Improving a predicted minibinder against a response regulator domain, one variant at a time

Target, a response regulatory domain-containing protein from Sphingomonadales: MSCDYDGRGADGVMADSKGREREGMAEGKSILVVEDEAMIGMMLEDYLETLGYRLHGIAMSVDDACDQARQGGFDAALIDCNLQGEKSWPVADILAERGVPFVFATGGMADDLPQQHASRPTLAKPFTIGAVERALGKVLAAG
Starting binder, a 69-residue minibinder: QRRLRRALLRLLRRLQRRYLRRIARRRRYDPEIARAFTYLFEKVDIEDIDEEKEAEILAKLSELAKRIA

Modelled complex:
């Protein structure tokens, strides 16, 4: 009870070894994918299932992604920096405001992130399943 | 690595289905695309796949997807 509002810290009161070993595990966490290339979307669907995640959905435009980010209902997001020539910064801003962890996907130009997102993890395309696993595990463990 | 192999094979099958649907719709077979699928299926099924090989396979799949589109 005393931790309901801010008791999500290190879980230090629980000397339960189960809690310490769940870091990096997918645990059926739900992932929003924001990606406009169909092959990458298919790859991510297959990779997420293999890793034990659930696909929340695939948003293919900035407007749709913003709507889904406002609606919520997912545990983390993997968002492409560019969606058909538009930057996904508004999507990232909404996710950050709502405290939803996310990873940027880049086409190899990761150095152009805006200052408010400069510390967010990034994945360079084409991303391997190990890179996806590490990036999502890191942001889910932190959040 | 068995899980990675399964994921890559599943992706290859999904892309191949897209190509077969395009052939059925547009009636245009490209033997270079067909040979690329054969090569990638064999490479994924037989070899141990480290991160460098995985990235190479994904790059070739991306190229195929553009040609199928």

Every structure and every outcome below comes from computer prediction; no binding has been measured in an assay. Residue numbers run along each chain as shown.

The site on the target has two parts. One is a helix running from about Met39 to Thr50, which offers a greasy face (Met39, Ile40, Met42, Met43, Leu44, Tyr47) next to an acidic edge (Glu45, Asp46, Glu49). The other is the stretch from Lys125 to Arg134, where a loop containing Pro126, Phe127 and Thr128 leads into another helix. In the starting model, the binder covers this site with its helices 1 and 3. Binder Leu8, Leu11 and Leu58 lie against the greasy face, binder Arg10 and Arg14 pair with the acidic edge, and binder Glu51 and Glu54 reach Thr128 and its neighbors. Each variant below is built on the best design so far and compared with it.

1. The first variant carries two mutations, E47A and S62W. Together they are predicted to be very helpful, and both are carried forward. Residue 47 sits in the loop before helix 3 and has no steady target contact as either glutamate or alanine. Residue 62, on helix 3, changes a great deal. The small serine only grazes target Met39, whereas Trp62 packs against Ile40, Met43, Lys125, Pro126 and Phe127 and hydrogen-bonds to Tyr47. A large aromatic side chain probably suits this greasy pocket much better than a small polar one. The binder also shifts on the target, and the two mutations were not separated, so the gain belongs to the pair.

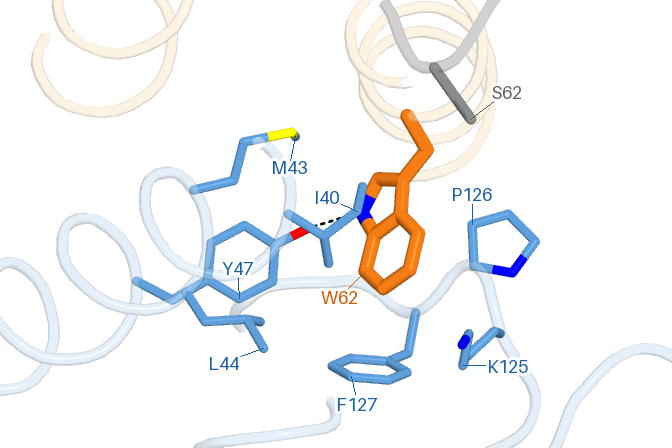
S62W in close-up, with the old side chain in gray, the new one in orange and target residues including Ile40, Met43, Tyr47, Pro126 and Phe127 in blue. Throughout, dashed lines are the polar contacts of just the one model drawn; the text follows the consensus of the predictions, so the two can differ.

2. The next variant has one mutation, A59Q, on helix 3. It is predicted to be strongly harmful, so alanine stays. Ala59 lies close to target Pro126 with only marginal contact, and Gln59 packs against that proline more fully. The added contact comes at a price: the binder shifts, Arg14 no longer packs on Asp46, and Leu15 leaves Met42. A plausible reading is that the longer, polar side chain is too bulky for this spot.

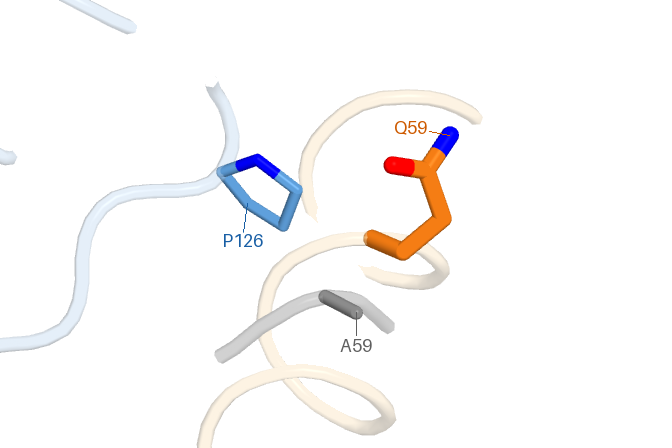
A59Q in close-up, with target residue Pro126.

3. Here the mutation is R14K, in the middle of helix 1. The model expects it to be harmful, plainly though not drastically, and arginine is kept. Arg14 packs on target Met42 and Asp46 and forms salt bridges with both Glu45 and Asp46. Lys14 keeps the positive charge but holds only Asp46, losing Glu45 and the packing on Met42. Binder Arg18 picks up Met42, which does not make up the difference. Charge alone therefore seems insufficient here; the larger arginine head group appears to serve two acidic neighbors better.

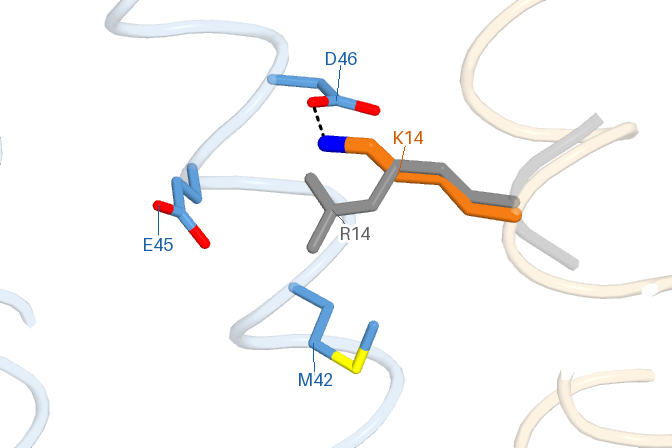
R14K in close-up, with target residues Met42, Glu45 and Asp46.

4. This variant combines A7V, on helix 1, with W62L, on helix 3. The pair is predicted to be severely harmful, and neither mutation is kept. In the best design so far, Ala7 packs on target Thr50, while Trp62 fills the pocket described above and hydrogen-bonds to Tyr47. The variant gives no reliable model of the bound complex, so its new contacts cannot be read. Leucine is greasy but smaller than tryptophan and cannot form that hydrogen bond, which may contribute. The valine may matter too, and this variant cannot divide the blame.

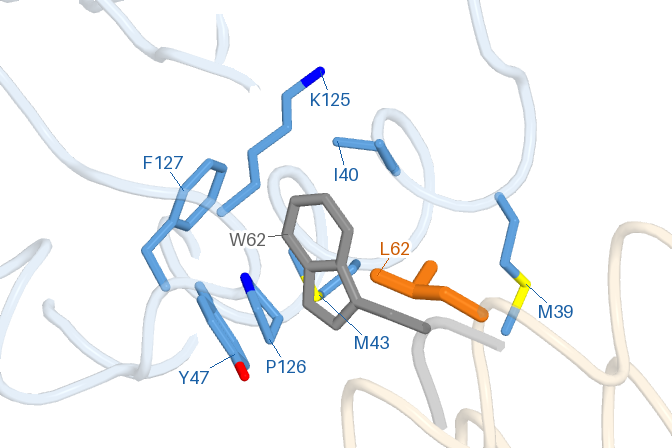
W62L in close-up, with target residues including Ile40, Met43, Tyr47, Pro126 and Phe127.

5. A single mutation, E54Q, is tested on helix 3. Small as it looks, it is predicted to be very harmful, and glutamate remains. Glu54 packs on target Thr128 and its side chain hydrogen-bonds to the backbone of Ile129 and Gly130, where the loop turns into a helix. Gln54 has nearly the same size and shape but no negative charge, and the model no longer places the binder with confidence. The likely inference is that the charge itself matters at this position.

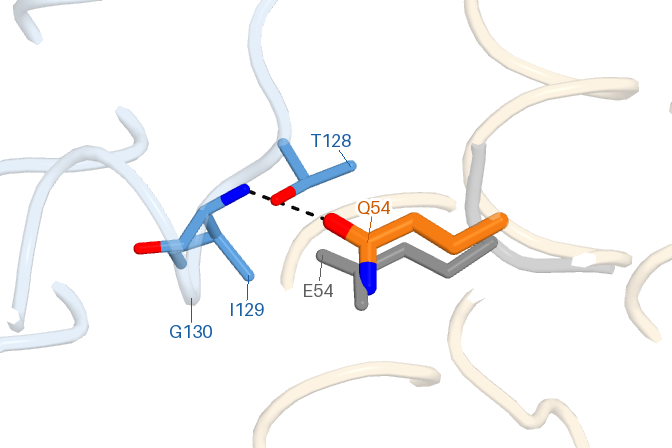
E54Q in close-up, with target residues Thr128, Ile129 and Gly130.

6. Two mutations come together here: Q1G, at the start of the chain, and A59Q, on helix 3. The combination is forecast to be strongly harmful and is dropped. Residue 1 has no steady target contact before or after. Gln59, like the alanine it replaces, makes only slight contact with target Pro126. Elsewhere, Trp62 loses its hydrogen bond to Tyr47 and Glu54 loses the one to the backbone of Gly130. This agrees with the earlier result for A59Q alone, though any share due to Q1G remains unknown.

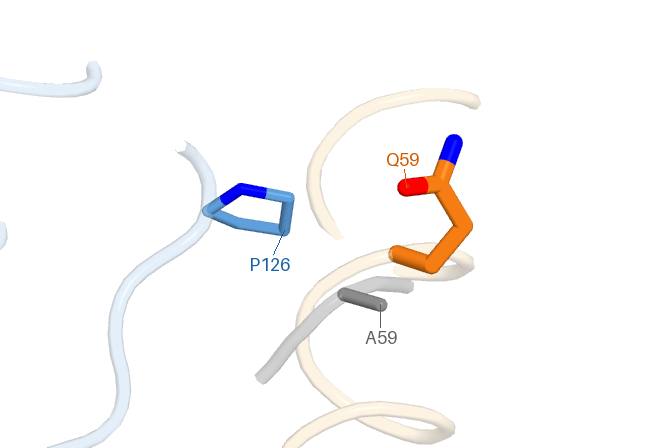
A59Q in close-up, with target residue Pro126.

7. The mutations are A7L, on helix 1, and L61M, on helix 3. As a pair they are predicted to be harmful, and the best design so far is unchanged. Ala7 packs only on target Thr50, while Leu7 spreads over Asp46, Tyr47, Thr50 and Ile129. Residue 61 stays at the margin of Met43 as either leucine or methionine. Despite the richer packing at position 7, Glu54 loses its hydrogen bond to the backbone of Gly130. One possibility is that the larger leucine crowds the interface, but the pair alone cannot show which mutation is responsible.

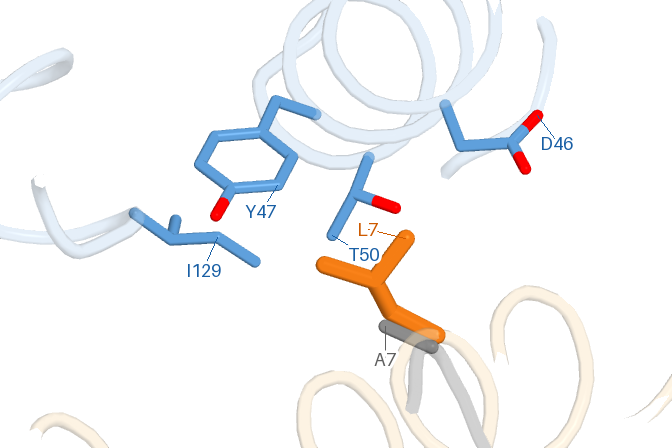
A7L in close-up, with target residues Asp46, Tyr47, Thr50 and Ile129.

8. Now L61M is made alone. It is predicted to be helpful, a clear gain, and Met61 is carried forward. Its own contact hardly changes: both side chains only skirt target Met43. The visible difference is on helix 1, where Arg10 now packs on Glu49 and forms a salt bridge with it. The contacts do not show how a change at position 61 would bring that about. The comparison does clarify the previous variant: since L61M helps by itself, adding A7L is what turns the pair harmful.

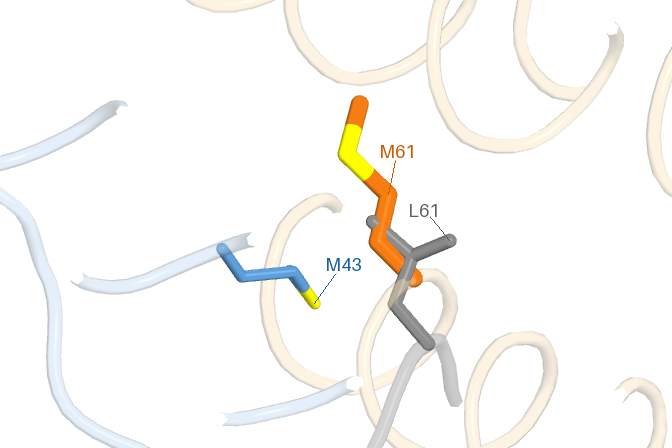
L61M in close-up, with target residue Met43.

9. This variant joins R14M, on helix 1, with L58S, on helix 3. The prediction is strongly harmful, and both are discarded. Arg14's salt bridges to target Glu45 and Asp46 disappear, and Met14 packs on Met42 and Met43 instead. Leu58 packs on Tyr47 and Thr128, but the smaller Ser58 keeps only Thr128. Arg10 also loses Glu49. An uncharged side chain facing two acidic residues is a reasonable suspect, yet the lost leucine packing could weigh as much.

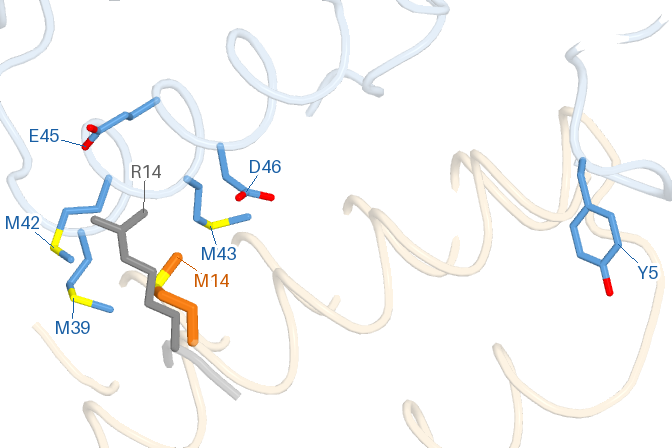
R14M in close-up, with target residues including Met42, Met43, Glu45 and Asp46.

10. The two mutations are R18I and I23V, both on helix 1. Together they are predicted to be helpful, again a clear gain, and both are carried forward. Arg18 packs on target Met39; Ile18 packs on Met39 and Met42. Residue 23 has no steady target contact in either form. A greasy side chain plausibly suits this methionine-rich patch better than a charged one, but the two mutations were never tested apart.

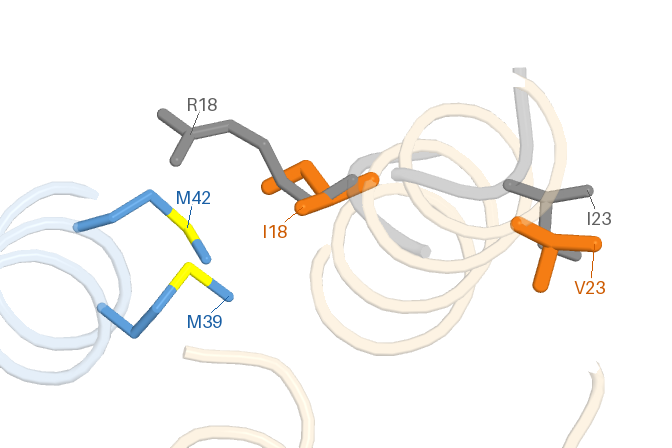
R18I and I23V in close-up, with target residues Met39 and Met42.

11. A7L returns, this time with R10N, also on helix 1. The outcome is predicted to be harmful, and neither is kept. Leu7 gains packing on target Asp46 and Ile129 while keeping Thr50. Arg10 hydrogen-bonds to Thr50, but the shorter, uncharged Asn10 reaches nothing steadily. On helix 3, the salt bridge between Lys66 and target Glu37 is also lost. A7L is already suspect, so the cost of R10N by itself stays open.

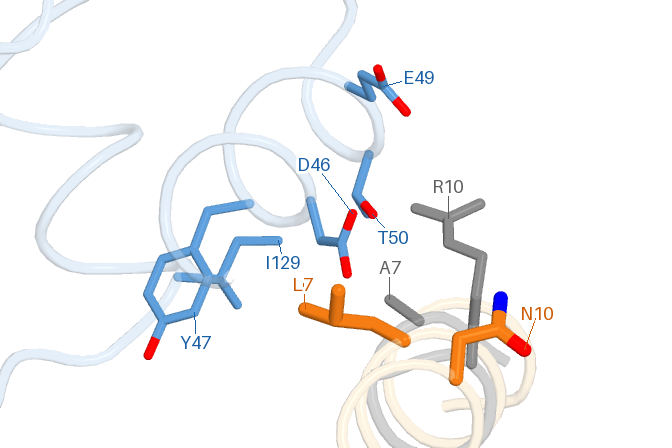
A7L and R10N in close-up, with target residues including Asp46, Tyr47, Glu49 and Thr50.

12. A7L is now paired with A65S, on helix 3. The model rates the pair as severely harmful, and the best design so far stands. Leu7 packs on target Tyr47 and Thr50. Ala65 packs on Met39 and Met43, while Ser65 keeps only Met39. The binder shifts as well, and Ile18 loses Met39. Serine's polarity may be a poor match for the methionines, but A7L confounds that reading.

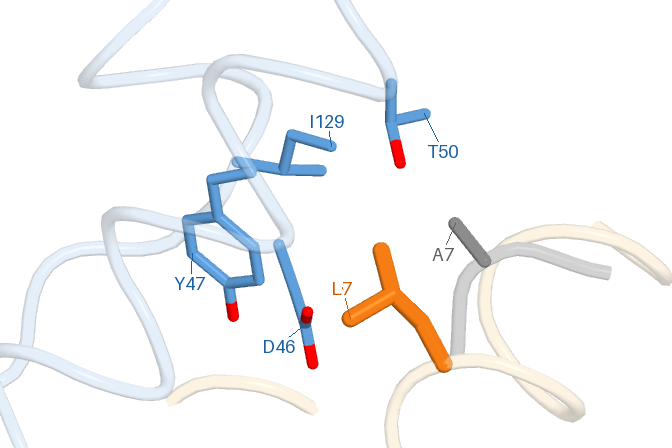
A7L in close-up, with target residues Asp46, Tyr47, Thr50 and Ile129.

13. Two helix 3 mutations are combined, A55L and L58E. The pair is predicted to be harmless, with no real change either way, so it is not adopted. Ala55 lies at the fringe of target Thr128, and Leu55 packs on it properly. Leu58 packs on Tyr47, Thr128 and Ile129. Glu58 keeps the Thr128 packing and replaces the rest with hydrogen bonds to Tyr47 and to the backbone of Ile129. Those exchanges may roughly balance, or one mutation may offset the other.

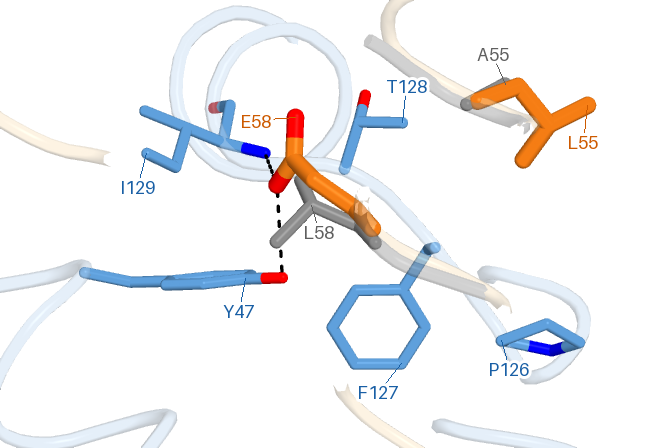
A55L and L58E in close-up, with target residues including Tyr47, Thr128 and Ile129.

14. R28E, in the loop after helix 1, is joined by A59Q. The pair is predicted to be harmful and is set aside. Residue 28 has no steady target contact as arginine or glutamate. Residue 59 packs on target Pro126 in both forms, so glutamine gains nothing obvious there, and the salt bridge from Lys66 to Glu37 is lost. The result matches the other variants with A59Q, while the effect of R28E is unresolved.

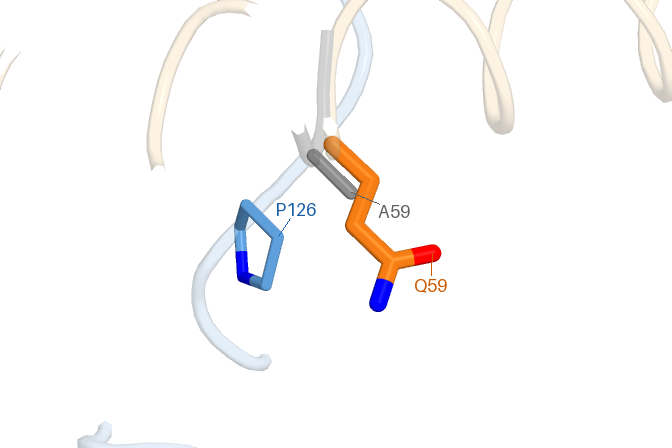
A59Q in close-up, with target residue Pro126.

15. The mutations are L11K, on helix 1, and E54D, on helix 3. Their combination is predicted to be extremely harmful, and both are rejected. Leu11 packs on target Met42, Met43, Asp46 and Tyr47, and Glu54 holds Thr128 and the backbone of Ile129 and Gly130. The model finds no trustworthy placement for the variant. Putting a charge into a greasy contact is a likely problem, and aspartate is shorter than glutamate, but the two effects cannot be separated.

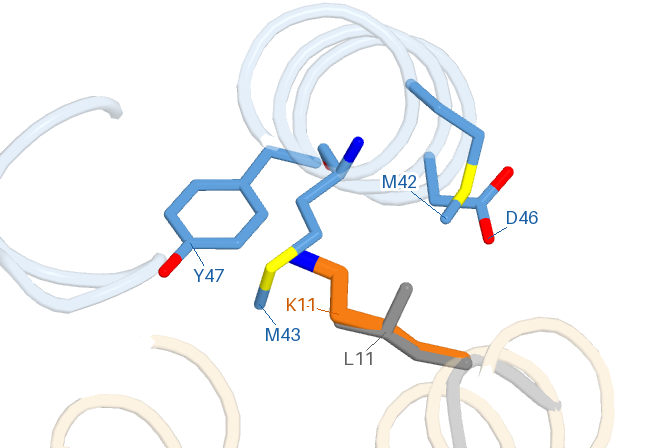
L11K in close-up, laid onto the earlier design's pose, with target residues Met42, Met43, Asp46 and Tyr47.

16. A7L appears with A55G, on helix 3. The pair is predicted to be strongly harmful and is not kept. Leu7 again packs widely, on target Asp46, Tyr47, Thr50 and Ile129, and Arg10 gains a salt bridge with Asp46. Residue 55 remains at the edge of Thr128. Against those gains, Glu54 loses the backbone of Gly130, and Lys66 loses both Glu37 and Ile40. Glycine can also loosen a helix, so A55G may add to the harm of A7L.

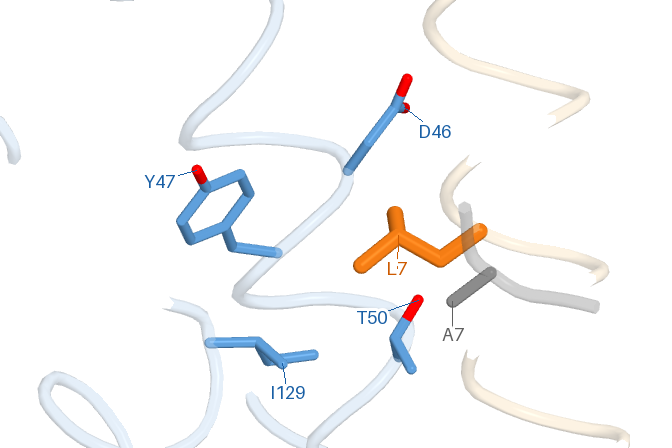
A7L in close-up, with target residues Asp46, Tyr47, Thr50 and Ile129.

The best design overall is therefore the one reached at variant 10, which differs from the start by R18I, I23V, E47A, L61M and S62W. It is predicted to be far better than the starting design, with a confidently modelled interface.

Final binder: QRRLRRALLRLLRRLQRIYLRRVARRRRYDPEIARAFTYLFEKVDIADIDEEKEAEILAKMWELAKRIA

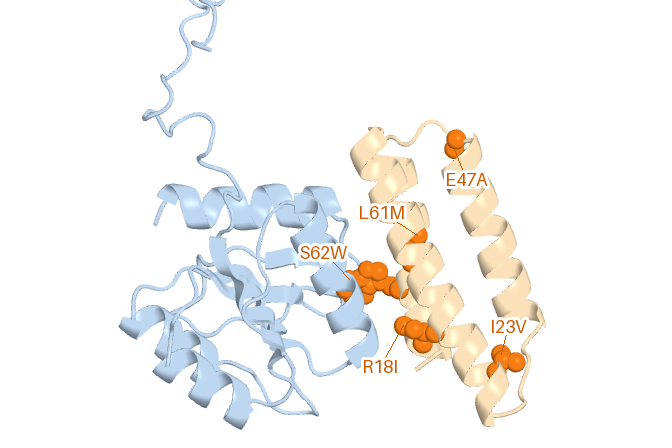
The whole final complex, with the target in pale blue, the binder in pale orange and the side chains that differ from the start as orange spheres.

What does this target want from a binder? The predictions favor a greasy core with charges placed around it. At position 62, a large aromatic side chain is favored for the pocket formed by target Ile40, Met43, Pro126 and Phe127, although tryptophan was gained and lost only alongside other mutations. Positions 11 and 18 appear to want greasy side chains against the methionines, with the same caution. Position 14 favors arginine, facing Glu45 and Asp46; even lysine is predicted to be worse. Position 54 favors glutamate, since removing only its charge is predicted to be very harmful.

Small residues are favored at positions 7 and 59. Leucine at 7 and glutamine at 59 are predicted to do harm wherever they appear, even when they add contacts. Position 58 seems more tolerant, because glutamate is accepted there alongside A55L. Methionine at 61 is favored for reasons the contacts do not reveal. The broader lesson is to avoid judging a mutation by its own new contacts: the predictions favor those that leave the rest of the interface in place.